Side-chain replacements in a nanobody designed against a DUF2508 family protein

The target, a DUF2508 family protein from Eubacteriales or possibly one domain of it: MMEHTDANKHVLKLSEEKQHEHLLDEIKEVSRLLACNRQWFELESNQDMIEACIYEDRALQARYRHLLDVAKQQGIAVPPFETYF

The starting binder, a nanobody (VHH): QVQLQESGGGLVQAGGSLRLSCAASGSVSSINEVTWYRQAPGKQREWVATMLLDGVLLYASSVEGRFTLSRDNAKNTVYLQMNSLKPEDTAVYYCNLWDGGRDYWGQGTQVTVSS

Folding the sequences together gives this model.
Amino acid sequence: MMEHTDANKHVLKLSEEKQHEHLLDEIKEVSRLLACNRQWFELESNQDMIEACIYEDRALQARYRHLLDVAKQQGIAVPPFETYF
Amino acid sequence: QVQLQESGGGLVQAGGSLRLSCAASGSVSSINEVTWYRQAPGKQREWVATMLLDGVLLYASSVEGRFTLSRDNAKNTVYLQMNSLKPEDTAVYYCNLWDGGRDYWGQGTQVTVSS
Repeated sequence: MMEHTDANKHVLKLSEEKQHEHLLDEIKEVSRLLACNRQWFELESNQDMIEACIYEDRALQARYRHLLDVAKQQGIAVPPFETYF
Repeated sequence: QVQLQESGGGLVQAGGSLRLSCAASGSVSSINEVTWYRQAPGKQREWVATMLLDGVLLYASSVEGRFTLSRDNAKNTVYLQMNSLKPEDTAVYYCNLWDGGRDYWGQGTQVTVSS
């Protein structure tokens, strides 16, 4: 029999697992965006667009650093293939 | 006050080499990114090279293979080694340093390459 307390505990565990999956998905997405932006950066020859790539890289690095700090504080292991640094 | 100091510019003959330095005078907590730009008279500022936090190095196609970025972590200094210089490389060279939050600009160093 699933008691009221047991049902709430199960829901909270699923919510935490979903939050962890979302965080790892965000890290993976930011890592992908960093790689894509750097490929674009390498190919770009227009000076305004190169400058845009530089600032985009800075924004993504800051976001990536934050997400990694959150994962560390929560004890979530980030797989090596998703680690940017 | 933090201020970037570019150095190492000068007059050199074509085919020669120079090493530019970009160093912060003051307390900079870290060097997350350094970008070199150059500007010749009457021209738009041109991106030259970027060193990213993880040591990834990116170069403009006009300088790739001739210019090399490096850093000395102990001195918080980034270098631009410029080899096989051409008259087209003549410009004022500027560095921009991003410490993860703020960026800093130097006043530039003149590089003149004579034929």

The site is a largely helical surface. The starting binder's CDR2 lies against target Arg38, Phe41, Glu42, Asp57 and Phe85, while its framework Trp47 covers target Phe41 and Ile50. CDR1 and CDR3 converge on target Arg58, and CDR3 also reaches target Arg65. Numbering runs sequentially along each chain and follows no antibody scheme.

All structures and outcomes here are computed predictions, and none has been measured at the bench. Each variant is built on, and compared with, the parent sequence, meaning the best design up to that point.

1. Predicted affinity after Thr35Ser + Leu53Ile + Asn96Leu is reduced, and the starting design remains the parent. In that design, CDR1 Thr35 grazes target Ile54, CDR2 Leu53 rests on target Phe85, and CDR3 Asn96 hydrogen-bonds to target Arg58. The variant cannot be placed reliably on the target. Leucine cannot make the asparagine's hydrogen bond, which is a plausible cost, but the three replacements are not separable here.

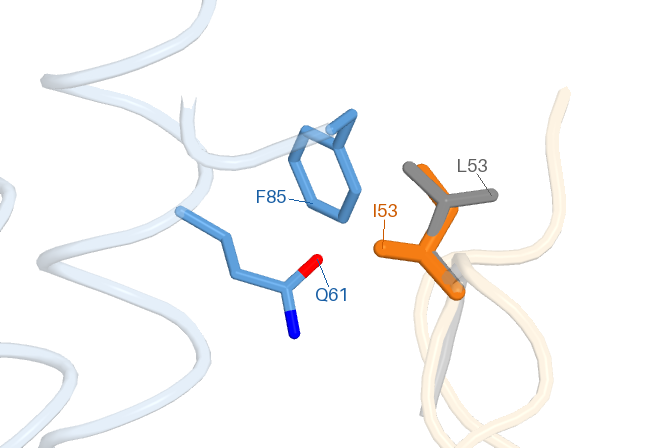
Leu53Ile near target Gln61 and Phe85, overlaid on the parent's pose, with the old side chain gray, the new one orange and target residues blue. In every panel, a dashed line is a polar contact in that particular model; a bond that most other predictions lack is treated as absent in the text.

2. Benchmarked against the parent sequence, the Leu57Ile variant ranks higher for predicted binding and is carried forward. Neither side chain at this CDR2 position holds a steady contact with the target, and elsewhere binder Glu33 merely stops packing against target Arg58. The contacts do not explain the gain. A β-branched residue might steady the local backbone, but that is conjecture.

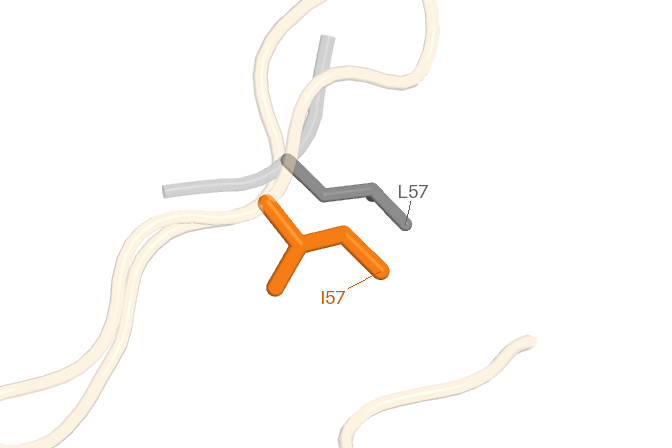
Leu57Ile, with no target residue near enough to be drawn.

3. Glu33Gln + Thr50Ser favors binding in the prediction, and both replacements enter the parent. In CDR1, Glu33 forms a salt bridge with target Arg58 but sits close to the like charge of target Asp57. Neutral Gln33 hydrogen-bonds to both, reaches the backbone of target Ile54 and packs along Arg58. An amide can donate and accept hydrogen bonds, which suits adjacent opposite charges. CDR2 Ser50, like the threonine, only brushes target Phe41 and Ile54.

Elsewhere, binder Asn32 and Tyr37 gain hydrogen bonds to target Gln61 and Glu51 respectively, while binder Asp54 loses its salt bridge to target Arg38. The contacts point toward position 33, though this pair alone cannot assign the credit.

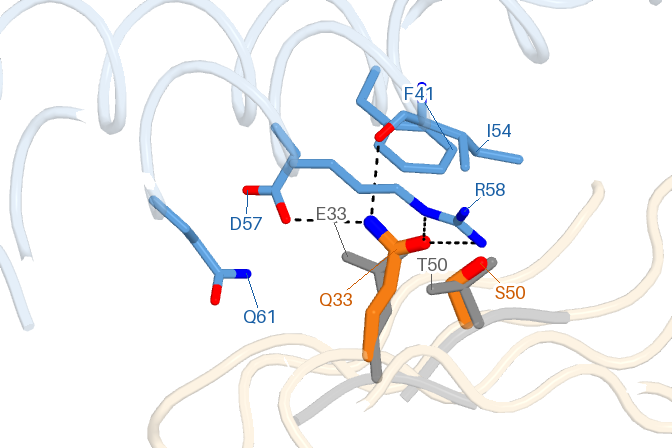
Glu33Gln and Thr50Ser with target Phe41, Ile54, Asp57, Arg58 and Gln61.

4. The Leu52Thr + Asp54Pro + Leu58Phe combination is roughly neutral for predicted affinity and is not kept. All three lie in CDR2. Thr52 exchanges the leucine's packing on target Arg38 and Asp57 for hydrogen bonds to target Asp57 and Gln61. Pro54 gives up the aspartate's contact with target Phe85 and only skims Arg38. Phe58 keeps target Phe41 and Glu42 and extends to Arg38. Gains and losses may simply cancel.

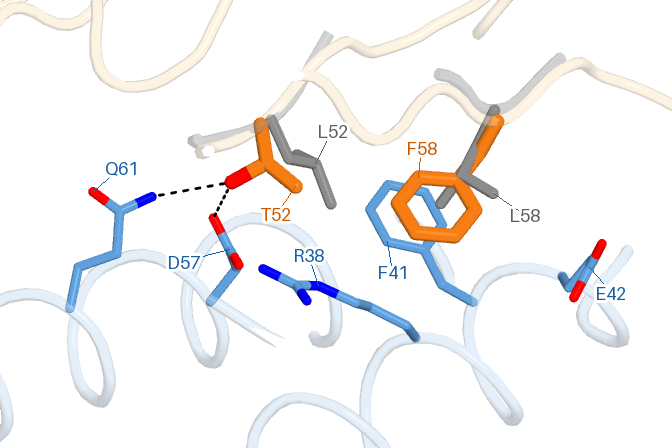
Leu58Phe and Leu52Thr with target Arg38, Phe41, Glu42, Asp57 and Gln61.

5. For the Trp98Tyr + Gly100Asp variant, modelled binding is weaker than the parent's, so both CDR3 replacements are dropped. Trp98 packs against target Arg58 and Gln61, whereas Tyr98 reaches only Arg58. The Gly100 backbone hydrogen-bonds to target Arg65, but Asp100 finds no lasting partner despite its complementary charge. Binder Asn32 also lets go of Gln61, and Gln33 of the target Ile54 backbone. Binder Leu53 now touches Arg65 and the binder's Asp54 regains target Arg38, apparently without compensating.

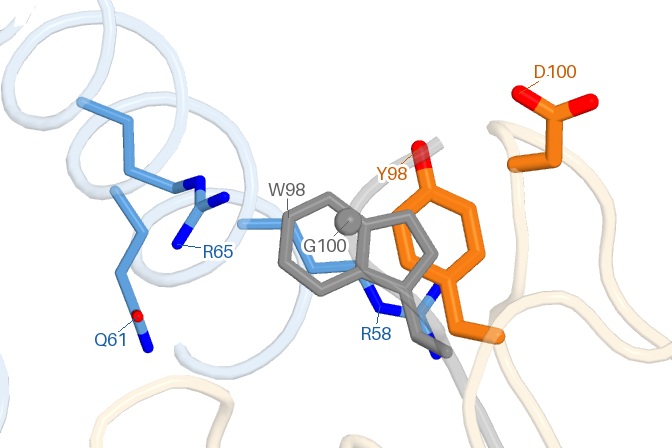
Trp98Tyr and Gly100Asp with target Arg58, Gln61 and Arg65.

6. Expected affinity after Trp98Tyr alone is reduced, and the tryptophan stays. Again the smaller ring holds target Arg58 but not Gln61, and the same CDR1 hydrogen bonds disappear, from Asn32 to target Gln61 and from Gln33 to the target Ile54 backbone. This replacement is thus enough to disturb a neighboring loop. I infer that the broad indole supports the arrangement CDR1 needs.

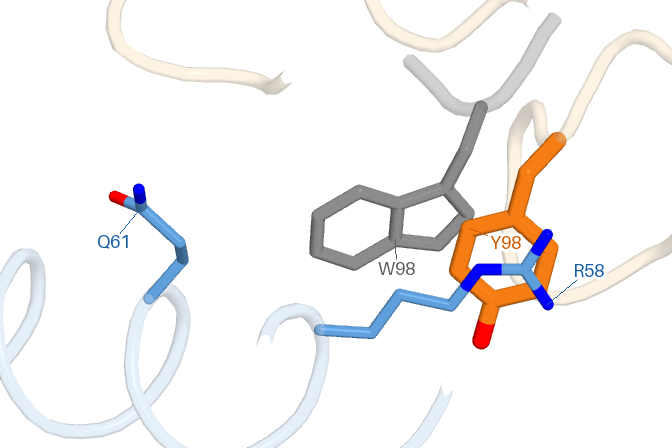
Trp98Tyr beside target Arg58 and Gln61.

7. Against the parent sequence, Gln33Asn + Leu53Ile + Asp54Glu ranks lower for predicted binding and is set aside. Asn33, one methylene shorter, hydrogen-bonds to target Gln61 in place of the glutamine's partners Ile54, Asp57 and Arg58, and binder Asn32 loses Gln61. Ile53 keeps its packing on Gln61 and leaves target Phe85, while its backbone bonds to target Arg38. Glu54 also leaves Phe85, pairing with Arg38 and touching target Phe81. Framework Gln44 gains a hydrogen bond to target Asp48. The lost CDR1 network plausibly outweighs these additions.

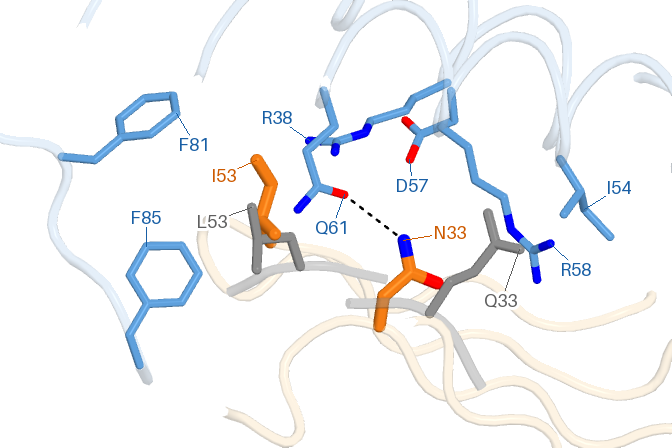
Leu53Ile and Gln33Asn with target Arg38, Ile54, Asp57, Arg58, Gln61, Phe81 and Phe85.

8. Gln33Glu strongly disfavors predicted binding, so the parent keeps its glutamine. The hydrogen bonds to target Ile54, Asp57 and Arg58 give way to a complex with no dependable pose. The two side chains are nearly the same shape, but a carboxylate cannot donate hydrogen bonds and should repel Asp57. This reversal isolates the value of Gln33 in this background. Earlier designs do dock with Glu33, however, so charge alone does not account for the severity.

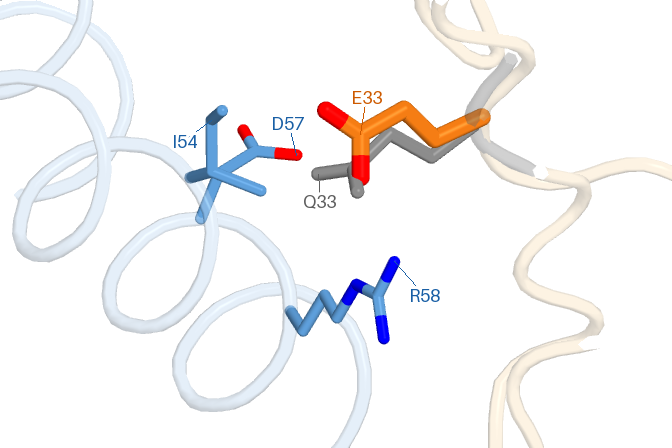
Gln33Glu overlaid on the parent's pose, with target Ile54, Asp57 and Arg58.

9. The Ser50Thr + Trp98Tyr pair reduces computed affinity and is not retained. Binder position 50 stays in glancing contact with target Phe41 and Ile54. Tyr98 repeats its pattern, losing target Gln61 while CDR1 sheds its bonds to Gln61 and the Ile54 backbone. The salt bridge from binder Asp54 to target Arg38 returns. Since the tyrosine alone gives a similar decline, we learn little about serine versus threonine.

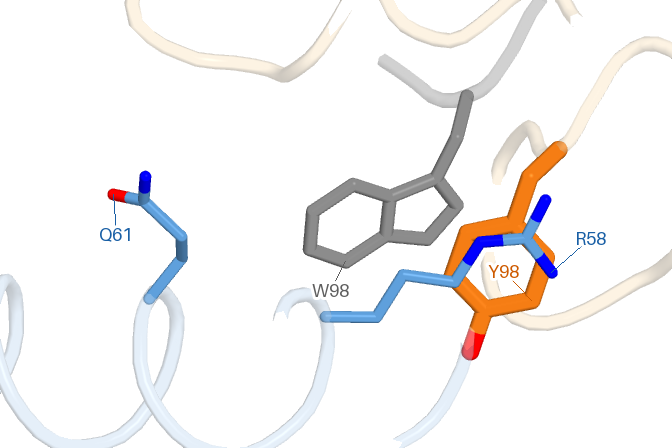
Trp98Tyr with target Arg58 and Gln61.

10. With Asn32Tyr + Gln33Val + Trp98Gln, predicted binding is far weaker than that of the parent, which stands. No convincing pose emerges. The replacements remove both CDR1 amides, which bond to target Gln61 and around target Asp57 and Arg58, along with the indole that covers Arg58 and Gln61. Valine has no polar side-chain group and glutamine no aromatic face, so several supports probably fail together.

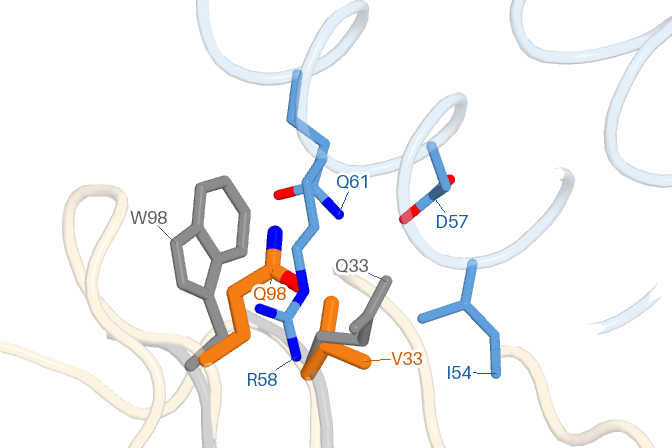
Gln33Val and Trp98Gln overlaid on the parent's pose, with target Ile54, Asp57, Arg58 and Gln61.

11. Modelled affinity after Gln33Glu + Val56Thr + Trp98Tyr is greatly reduced, and none is adopted. Glu33 trades the glutamine's network for a salt bridge to target Arg58, with target Asp57 uncomfortably close. In CDR2, Thr56 only grazes target Arg38, where valine packs. Tyr98 loses target Gln61, as does the backbone of binder Asn32. Binder Asp54 again pairs with Arg38, so even added salt bridges do not rescue this combination.

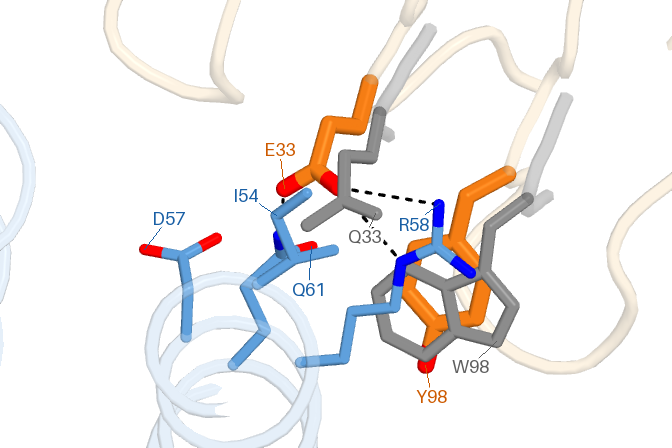
Gln33Glu and Trp98Tyr with target Ile54, Asp57, Arg58 and Gln61.

12. Compared with the parent sequence, Asn96Leu ranks far lower for predicted binding and is discarded. The CDR3 asparagine hydrogen-bonds to target Arg58, which leucine scarcely reaches. The loss spreads: binder Gln33 no longer packs on Arg58, Tyr37 loses its bond to target Glu51, and Leu52 comes off target Arg38. A small polar residue here seems to help seat the whole binder, and the same replacement may well contribute to the decline in variant 1.

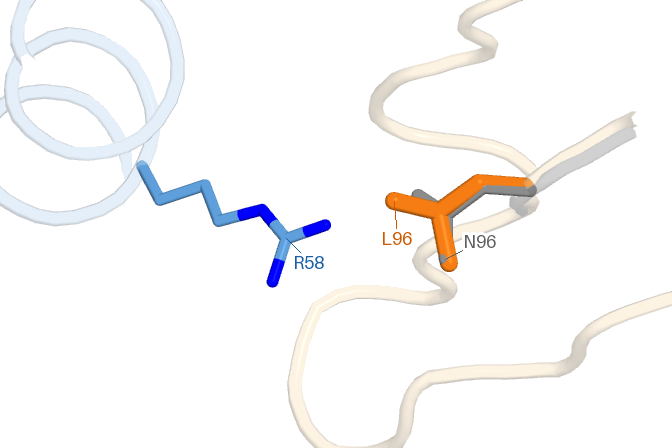
Asn96Leu beside target Arg58.

13. Leu52Met + Leu58Gln within CDR2 disfavors binding in the model, leaving the parent unchanged. Met52 keeps target Arg38 but moves from target Asp57 to Phe41. Binder Gln58 still packs on Phe41 and replaces the leucine's packing on target Glu42 with a hydrogen bond to its backbone. Binder Leu53 loses target Gln61, and Asp54 regains its Arg38 salt bridge. These exchanges do not clearly explain the decline or identify the responsible replacement.

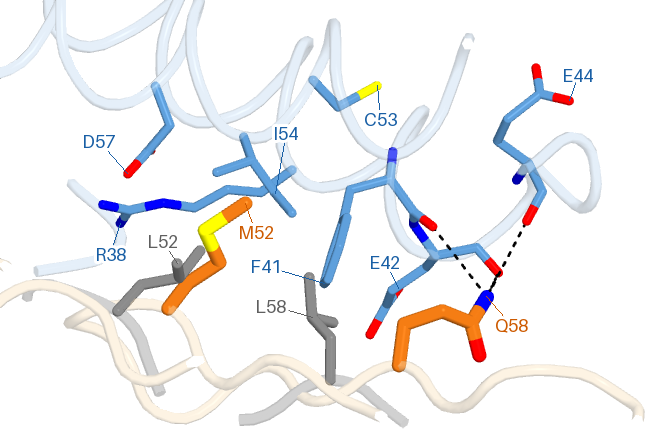
Leu58Gln and Leu52Met with nearby target residues, including Arg38, Phe41, Glu42 and Asp57.

14. The Leu52Met + Val56Arg pair sharply reduces predicted affinity and is not carried forward. In the parent, both CDR2 residues pack on target Arg38, and Leu52 also touches target Asp57. The variant has no trustworthy pose. Two long, flexible side chains might crowd this patch. Met52 is common to this variant and the previous one, which casts suspicion on it without isolating it.

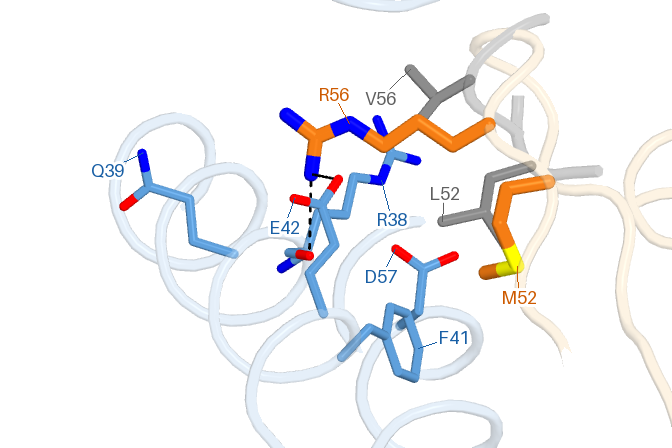
Leu52Met and Val56Arg with target Arg38, Gln39, Phe41, Glu42 and Asp57.

15. For Leu53Pro + Val56Arg + Leu58Gln, predicted binding is stronger than the parent's, and all three CDR2 replacements are adopted. The pose shifts. Pro53 packs on target Arg38, whereas the leucine lies on target Gln61 and Phe85. Arg56 extends the valine's Arg38 contact across target Phe41 and Glu42, forming a salt bridge with the latter. Binder Gln58 hydrogen-bonds to the backbone of target Phe41, Glu42 and Glu44, where a helix gives way to a loop, and packs on target Phe41 and Ile50.

Framework Trp47 leaves Phe41 and packs on target Gln47, while binder Tyr37 loses target Glu51 and the Asn32 backbone loses target Gln61. Arg56 and Gln58 each fare poorly alongside Met52, so context appears to matter. Retaining Leu52, stiffening the loop with proline, or combining the two polar residues could each be responsible.

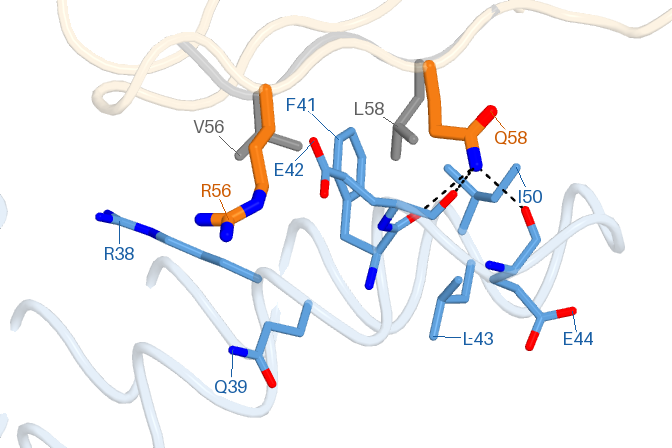
Leu58Gln and Val56Arg, with the earlier binder overlaid on the new pose, near target Arg38, Phe41, Glu42, Glu44 and Ile50.

16. Predicted affinity after Ser50Arg + Arg56His + Asp103Tyr is greatly reduced, so the parent is retained. No reliable pose is found. Two salt bridges are at stake, from CDR2 Arg56 to target Glu42 and from CDR3 Asp103 to target Arg58, and neither mostly neutral histidine nor tyrosine is a good substitute. Arg50 also puts a large charged group where serine just brushes target Phe41 and Ile54. Any of these could contribute.

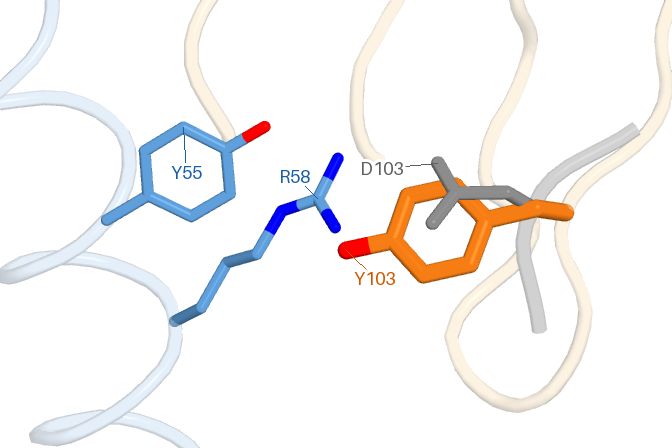
Asp103Tyr overlaid on the parent's pose, with target Tyr55 and Arg58.

17. Set against the parent sequence, Asn32Phe + Asp103Gly ranks far lower for predicted binding and is dropped. This variant also fails to settle convincingly on the target. Phenylalanine cannot make the CDR1 asparagine's hydrogen bond to target Gln61, and glycine removes the CDR3 salt bridge to target Arg58. Both polar contacts may matter, but neither position is varied alone.

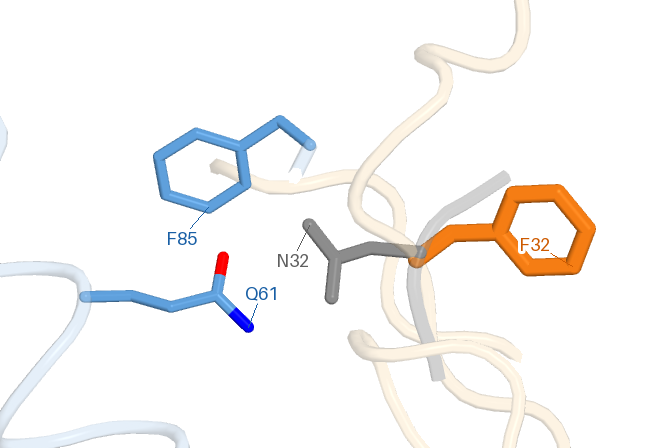
Asn32Phe overlaid on the parent's pose, with target Gln61 and Phe85.

The best design overall is variant 15, carrying Glu33Gln + Thr50Ser + Leu53Pro + Val56Arg + Leu57Ile + Leu58Gln. Its predicted binding is far better than that of the starting design, although the interface is modelled with only moderate confidence.

Its sequence: QVQLQESGGGLVQAGGSLRLSCAASGSVSSINQVTWYRQAPGKQREWVASMLPDGRIQYASSVEGRFTLSRDNAKNTVYLQMNSLKPEDTAVYYCNLWDGGRDYWGQGTQVTVSS

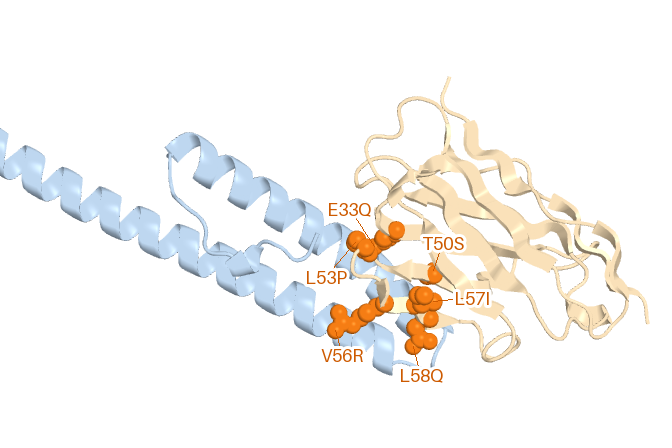
The whole final complex, with the target pale blue, the binder pale orange and side chains that differ from the start shown as orange spheres.

The predictions favor a binder that holds two patches. Around target Asp57, Arg58 and Gln61, they favor a neutral amide of glutamine's length at binder position 33, tryptophan at 98 and asparagine at 96. Single replacements support all three, although the Asn96 hydrogen bond is not among the final model's contacts. Evidence from combinations also favors keeping binder Asn32 for target Gln61, Asp103 for target Arg58, and Gly100, whose backbone meets target Arg65.

Around target Arg38, Phe41 and Glu42, they favor CDR2 packing from Leu52 and Pro53, a long cation at 56 and an amide at 58 that reaches the target backbone, with the last three supported only as a set. Framework Trp47 covers target Gln47 and Ile50 nearby, and binder Ile57 helps for reasons the contacts leave open.

The predictions argue against an acid at binder position 33, a smaller ring at 98 and leucine at 96, and more tentatively against methionine at 52, aromatics at 32 or loss of the acid at 103. They also caution against pursuing salt bridges for their own sake, since the one from binder Asp54 to target Arg38 keeps returning in variants predicted to bind more weakly.